# Side chain replacements in a minibinder for Prp

The target is Prp, a ribosomal processing cysteine protease from a Bacillota bacterium, possibly represented here by a single domain. Its site is mostly helical, with neighbouring loops and strands.

Target sequence: MTKIRLFFNGNDIIGFSAEGHTGFADRGEDIVCAAISVLTQTAVIGLQQELGLKVDVEIKDGLLQCRLPVQVDDRLWQQSQVILRVMYAGLRAILQEYGKQYLDIEEVEQCG

Starting minibinder, 78 residues: MSKYYSEDEIPGAKFLLKQMKKMVENGADPEHIKLFAKALRALFKEMQEEAKDSDDKDEIDKEIKDLEEELEKILKEA

Backbone model:
């Protein structure tokens, strides 16, 4: 099972983490794990390469963690939200189709 | 340098394209889809670069070409 946490400040997604393994059929038989991996990696690449944002990315032992920088131009910020919301929609579709045994999504409010 | 992909990611990318097609059919904003597609193409380039030294390079290049064509069809429908 992969655990996704989406970090929110109000309506804005300010980061996410993906951790764990689906562990059900690695080696190309675990299409759910592959789909989650591609979806999250695509979002990170979009933020880094297409938008040029200096995102804080950590990759370690089954954990991918991504945080947006502070003080981003409004236009770039809106584009980052598009990328992250498309990622989130894709993750929700995977969750709905395959169930919680493969993917769990938690929304975490950061604004205190 | 991070290594995000292997041959297993080709099936994952195929599944992702099916989800993007459903999003377009359900009326997703074309500009949102186009922005995410640019990021996905960048991932495809990284997959090709990583496979550059692989014995399976030709097969991976063919698979990515097929993925690019499918992505273009999805974008034309948006």
């Amino acid at each position: 099972m992969t655990k996704i946490r989406l970090f929110f400040n109000g309506n804005d997604i300010i980061g996410f983490s993906a951790e764990g393994h689906t562990g059900f059929a690695d080696r190309g038989e675990d299409i759910v794990c592959a789909a989650i991996s591609v979806l999250t990696q695509t979002a990170v690449i979009g933020l880094q390469q297409e938008l040029g944002l200096k995102v804080d990315v950590e990759i370690k032992d089954g954990l991918l963690q991504c945080r947006l920088p502070v003080q981003v131009d409004d236009r770039l910020w809106q584009q980052s939200q598009v990328i992250l919301r498309v990622m989130y929609a894709g993750l929700r579709a995977i969750l709905q189709e395959y169930g919680k045994q493969y993917l769990d999504i938690e929304e975490v409010e950061q604004c205190g | 340098m991070s290594k995000y992909y292997s041959e297993d990611e080709i099936p994952g990318a195929k599944f992702l394209l099916k989800q993007m097609k459903k999003m377009v059919e359900n009326g997703a904003d074309p500009e949102h889809i186009k922005l995410f597609a640019k990021a996905l193409r960048a991932l495809f380039k990284e997959m090709q670069e990583e496979a550059k030294d692989s014995d399976d390079k030709d097969e991976i290049d063919k698979e990515i070409k097929d993925l690019e064509e499918e992505l273009e069809k999805i974008l034309k429908e948006a």

Structures and effects all come from computation, with nothing measured in a laboratory. Each variant is built on and compared with the template, the best design so far. Residues belong to the binder unless marked as the target's.

## M to Q at position 1, E to Q at position 9

Problem: If we introduce these replacements, should we expect improvement?

Solution: Yes, a large one, and this variant becomes the template. In helix 1, E9 only grazes target V38 and Q41, whereas Q9 packs against V38. Removing a charge may suit that hydrophobic neighbour. Y4 also gains target A18 and L64. Position 1 makes no stable contact either way, but neither replacement is tested alone.

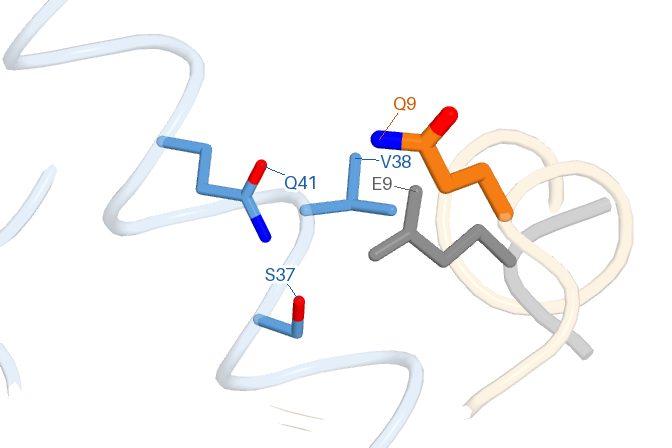
E to Q at position 9 near target S37, V38 and Q41, with the old side chain gray, the new orange and the target blue. Each close-up shows one of several predicted models, with close polar atoms joined by dashes; a bond that most other predictions lack is treated as absent in the text.

## S to R at position 2, E to L at position 46

Problem: Rate this pair: predicted to help, hurt or be neutral?

Solution: It hurts greatly, and the template stays. Loop residue S2 barely reaches the target, while E46 in helix 2 contacts target I45 and hydrogen-bonds to Q49. Leucine cannot make that bond, a possible cause, but the variant has no reliable pose to inspect.

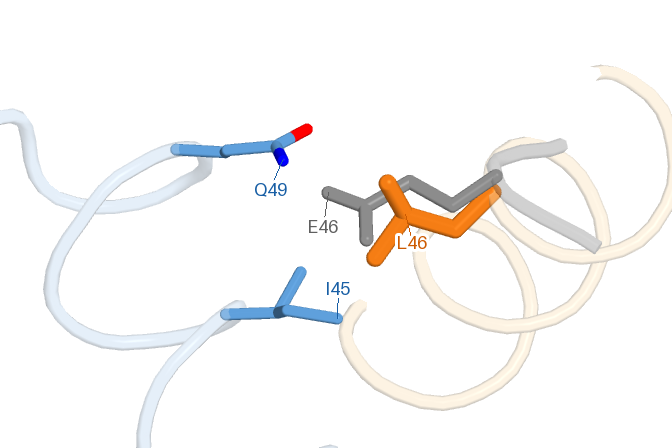
E to L at position 46, overlaid on the earlier pose near target I45 and Q49.

## L to V at position 16, K to R at position 34

Problem: Do these replacements make a better predicted binder?

Solution: Yes, and both carry forward. The shorter V16 keeps target V38 and L39 but gives up T42, suggesting that a small hydrophobe suffices. Position 34 has no stable contact before or after, and E7 loses contacts with a target loop. The contacts leave the gain unexplained.

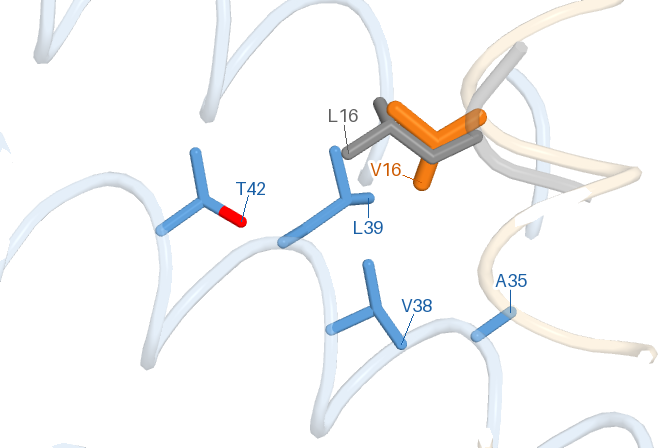
L to V at position 16, with target A35, V38, L39 and T42.

## D to T at position 8, A to G at position 13

Problem: Does this pair bring stronger predicted binding than the template's?

Solution: No, it weakens, so neither is kept. Before and after, position 8 just brushes target A34, and position 13 target V38. Contacts reveal no cause, though glycine may destabilize helix 1.

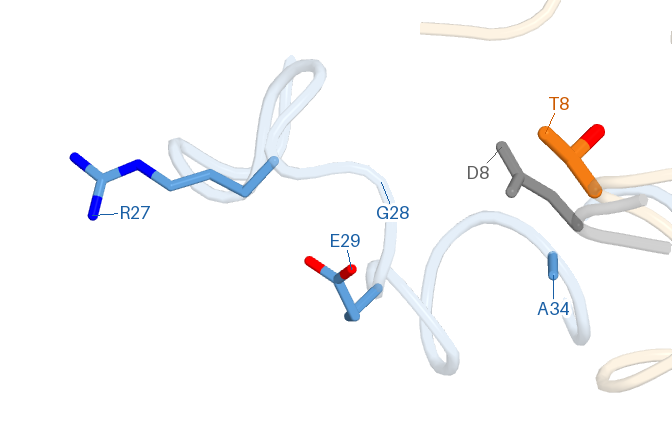
D to T at position 8, with target R27, G28, E29 and A34.

## L to F at position 43, E to T at position 70

Problem: Is predicted binding better after these replacements, or not?

Solution: Better, yes, giving a new template. F43 retains leucine's contacts with target V38 and I45 and adds Q41, so the broader ring plausibly covers this helix face more fully. Q9 gains a hydrogen bond to target S37. Position 70, in helix 3, makes no stable contact either way.

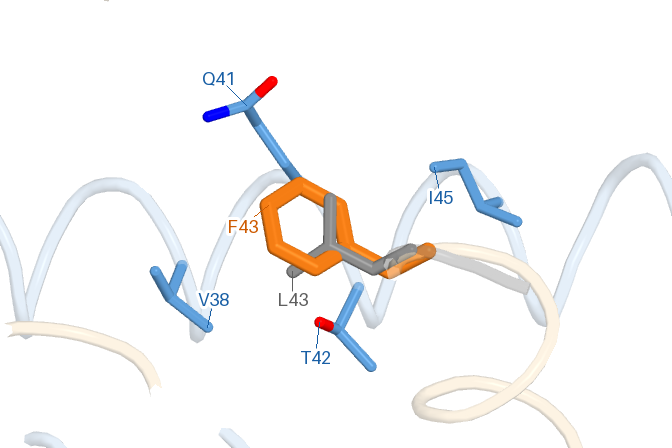
L to F at position 43, with target V38, Q41, T42 and I45.

## Y to M at position 4, L to F at position 35

Problem: Should we expect improvement from this pair?

Solution: No, expect a steep decline, leaving the template unchanged. Y4 lies against target A18, S37, G62, L63 and L64, while M4 reaches only Q41 and L64. F35 trades target V82 for L51. Lost loop packing or an ill-fitting ring could be responsible.

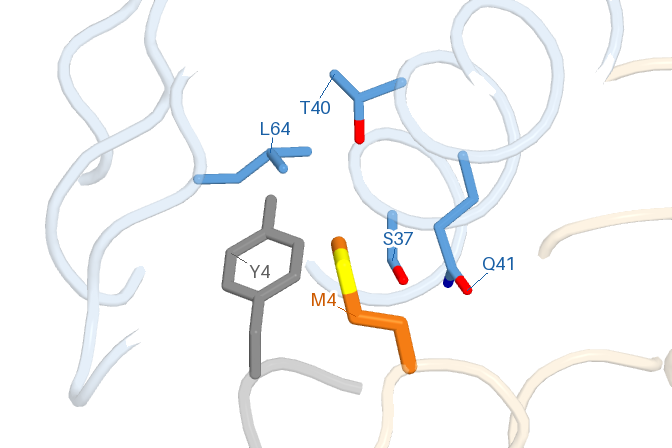
Y to M at position 4, with the old binder overlaid on the new pose near target S37, T40, Q41 and L64.

## E to N at position 7, A to Y at position 39

Problem: Rate the predicted effect: helpful, harmful or neutral?

Solution: Very harmful, so both are dropped. E7 hydrogen-bonds to the backbone of target G28 and D30, whereas the shorter, uncharged N7 has no lasting contact. A39 sits against target T42, but Y39 meets G46, E50 and I83 instead, perhaps because it cannot fit alanine's space.

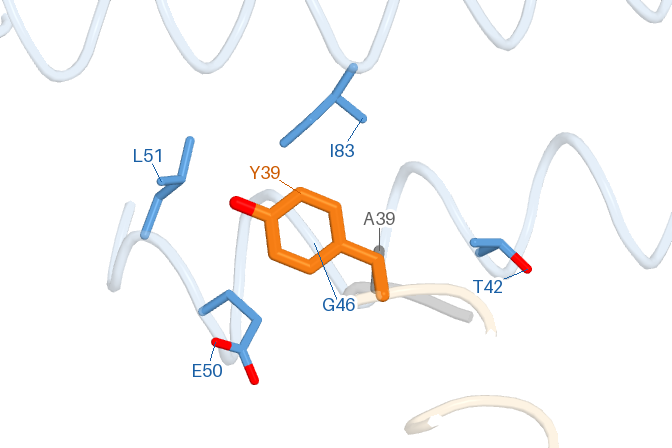
A to Y at position 39, with target T42, G46, E50, L51 and I83.

## F to Y at position 15, F to V at position 36

Problem: Is this variant predicted to be a better binder?

Solution: No, a much worse one, and it is discarded. Y15 keeps target A35 and I94 and adds a hydrogen bond to E97. F36 spans target T42, I83, V86 and M87, but V36 reaches only V86. The lost hydrophobic packing probably outweighs the new bond.

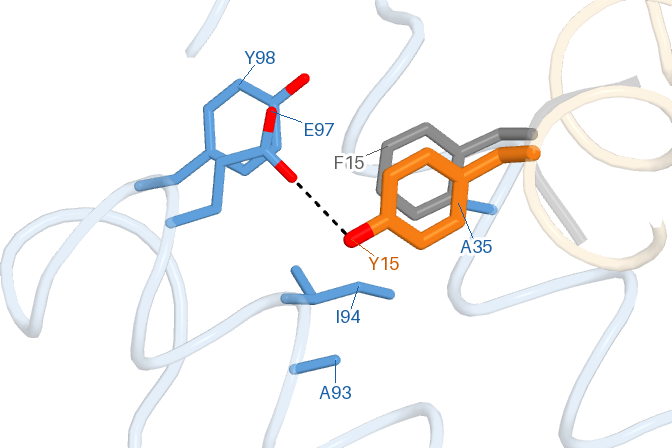
F to Y at position 15, with target A35, A93, I94, E97 and Y98.

## E to D at position 7, A to F at position 39

Problem: Do these replacements strengthen predicted binding?

Solution: No, it weakens sharply, and the template stands. D7 keeps the charge yet loses the target loop, suggesting that length matters. F39 leaves target T42 for G46, E50, L51 and I83. Again, shortening and added bulk cannot be separated.

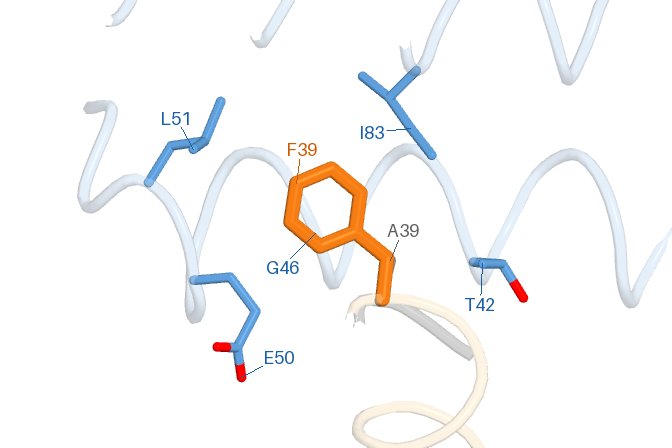
A to F at position 39, with target T42, G46, E50, L51 and I83.

## Y to R at position 4, Q to W at position 19

Problem: Is binding expected to be better with this pair, or not?

Solution: Not better; it is about unchanged, so the template stays. R4 loses all of tyrosine's packing. Q19 contacts only target A93, while W19 also covers V86, A89 and G90. The large ring may offset the loop's loss.

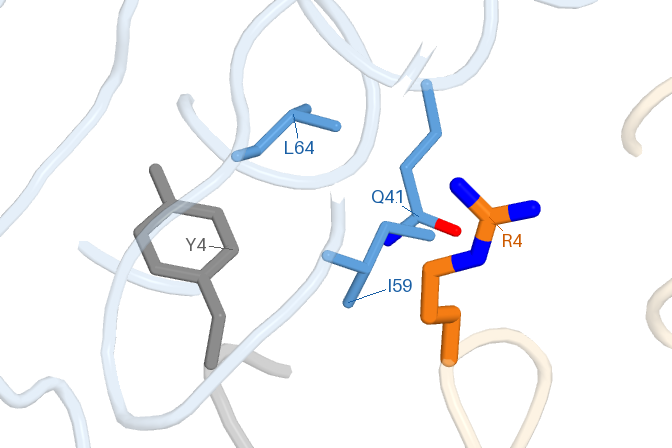
Y to R at position 4, with the old binder overlaid on the new pose near target Q41, I59 and L64.

## L to V at position 35, F to Y at position 43

Problem: If we make these replacements, should we expect improvement?

Solution: No, expect a large decline, and neither carries forward. V35 keeps target V82 and I83 but no longer reaches Q79. Y43 adds target T42 without a hydrogen bond, possibly burying an unpaired hydroxyl. Y4 also loses packing.

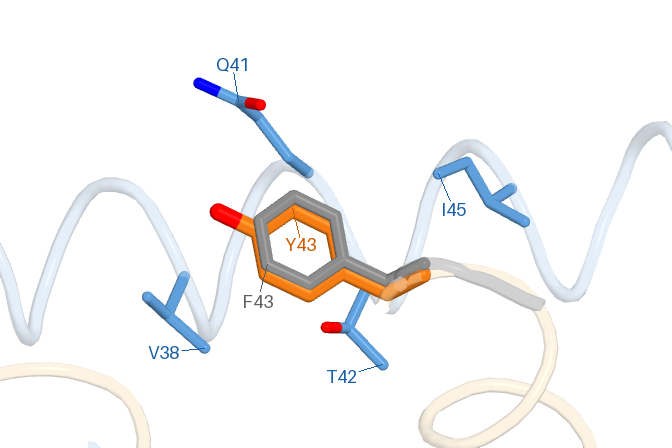
F to Y at position 43, with target V38, Q41, T42 and I45.

## F to Y at position 36, F to H at position 43

Problem: Rate this variant: predicted gain, loss or neutral?

Solution: Roughly neutral, and the template remains. Y36 keeps target T42 and V86 but loses I83 and M87. H43 preserves phenylalanine's contacts and adds a hydrogen bond to target T42, which may compensate.

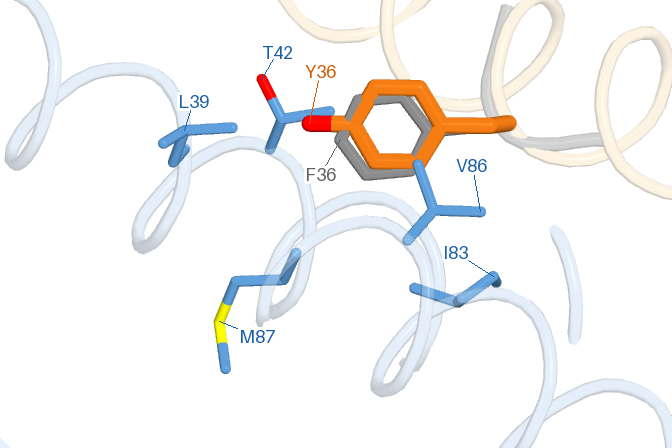
F to Y at position 36, with target L39, T42, I83, V86 and M87.

## G to P at position 12, F to N at position 43

Problem: Does this pair make a better predicted binder?

Solution: No, a far worse one, which is set aside. G12 lies close to target A34, A35 and V38, where proline could distort helix 1. N43 removes the ring covering target V38, Q41 and I45. With no dependable pose, both explanations are conjecture.

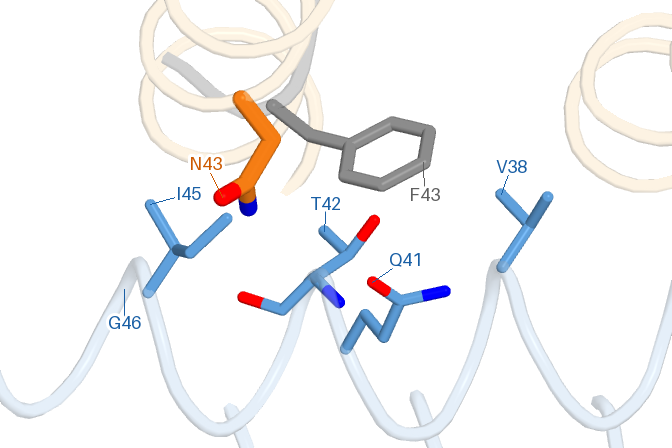
F to N at position 43, overlaid on the earlier pose near target V38, Q41, T42, I45 and G46.

## F to Y at position 36, L to K at position 40

Problem: Is stronger binding than the template's expected here?

Solution: No, much weaker, so the template holds. No trustworthy pose emerges. Since Y36 is tolerated alongside H43, suspicion falls on K40, which puts a charge where leucine packs against target T42.

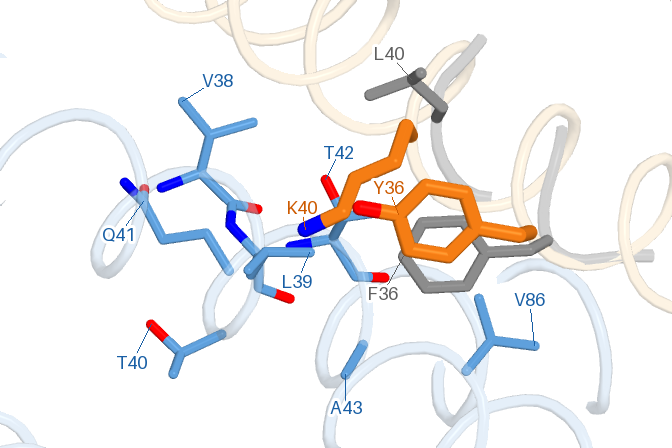
F to Y at position 36 and L to K at position 40, overlaid on the earlier pose near target V38 through A43 and V86.

## P to K at position 11, A to V at position 42

Problem: Is modelled binding better after these replacements, or not?

Solution: It is about the same, and neither is adopted. K11 largely gives up proline's contact with target I31, while V42 settles against target I45, which alanine only skims. The pose shifts, and these hydrophobic changes may cancel.

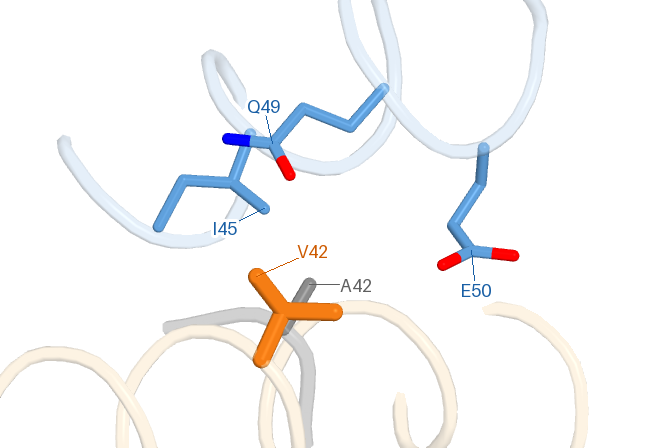
A to V at position 42, with target I45, Q49 and E50.

## Y to I at position 5, F to N at position 36

Problem: Should we expect this variant to improve on the template?

Solution: No, expect a severe decline; the template stays. I5 loses tyrosine's contact with target S37. Small, polar N36 retains only target V86, as valine does, again suggesting that this hydrophobic patch needs a ring.

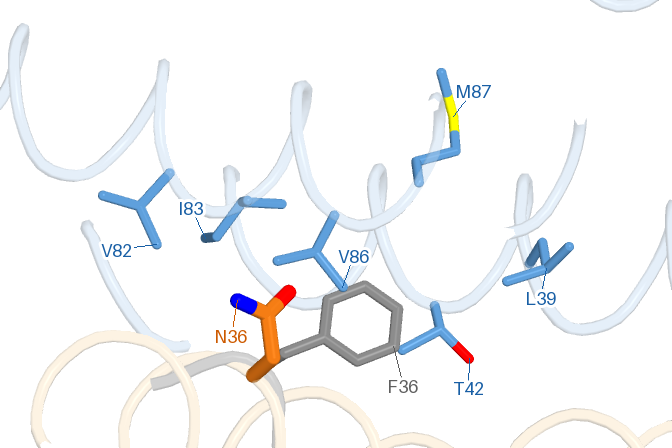
F to N at position 36, with target L39, T42, V82, I83, V86 and M87.

## A to Y at position 13, F to Y at position 36

Problem: Rate these replacements: predicted to help, hurt or be neutral?

Solution: They hurt greatly and are dropped. Y13 presses on target V38, which alanine barely meets. Y36 hydrogen-bonds to the backbone of target L39 but loses I83 and M87. Crowding at position 13, or Y36 without H43, may explain the fall.

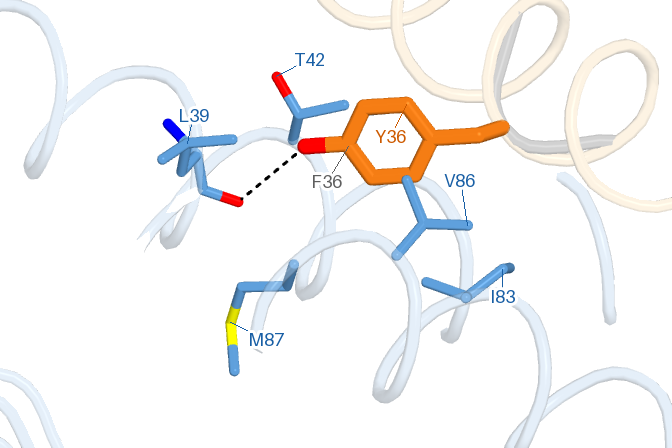
F to Y at position 36, with target L39, T42, I83, V86 and M87.

## Y to F at position 5, Q to Y at position 9

Problem: Do these replacements make a better predicted binder?

Solution: No, it is little different, and the template stays. F5 keeps target S37 and gains A18 as Y4 loses it. Y9 keeps target V38 and hydrogen-bonds to Q41 instead of S37. These look like even trades.

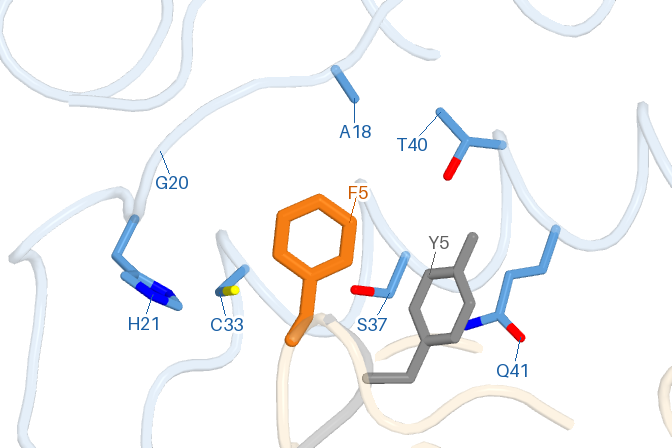
Y to F at position 5, with target A18, G20, H21, C33, S37, T40 and Q41.

## The resulting design

The best design carries Q1, Q9, V16, R34, F43 and T70. It is predicted to bind far better than the start, with a confidently modelled interface.

Its sequence: QSKYYSEDQIPGAKFVLKQMKKMVENGADPEHIRLFAKALRAFFKEMQEEAKDSDDKDEIDKEIKDLEETLEKILKEA

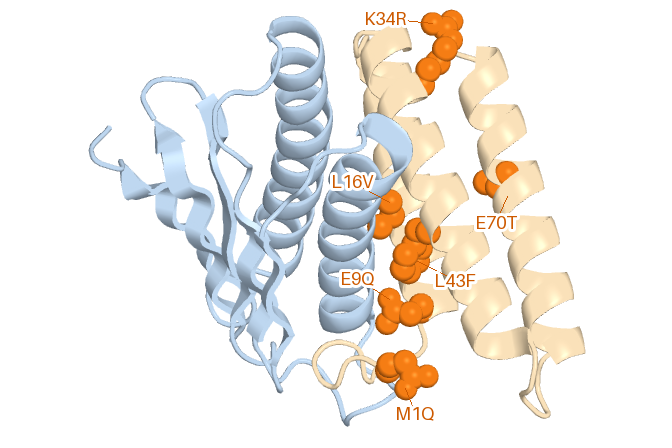
The final complex, with the target pale blue, the binder pale orange and side chains that differ from the start as orange spheres.

## What the target wants

Replacements come in pairs, so individual preferences are inferences. In helix 2, the predictions favor phenylalanine at 36 against target T42, I83, V86 and M87, and at 43 against target V38, Q41 and I45. They also favor leucine at 35 and 40, a small residue at 39, and E46.

In helix 1, they favor neutral Q9, F15 against target A35 and I94, and compact V16. The leading loop contributes rings at 4 and 5, and a glutamate at 7 that reaches the target's backbone. Y4 appears replaceable when W19 adds packing.

The predictions argue against shrinking 36 or 7, bulk at 39, charge at 40, and glycine or proline substitutions at 13 and 12, respectively. An extra hydrogen bond does not reliably repay lost hydrophobic packing.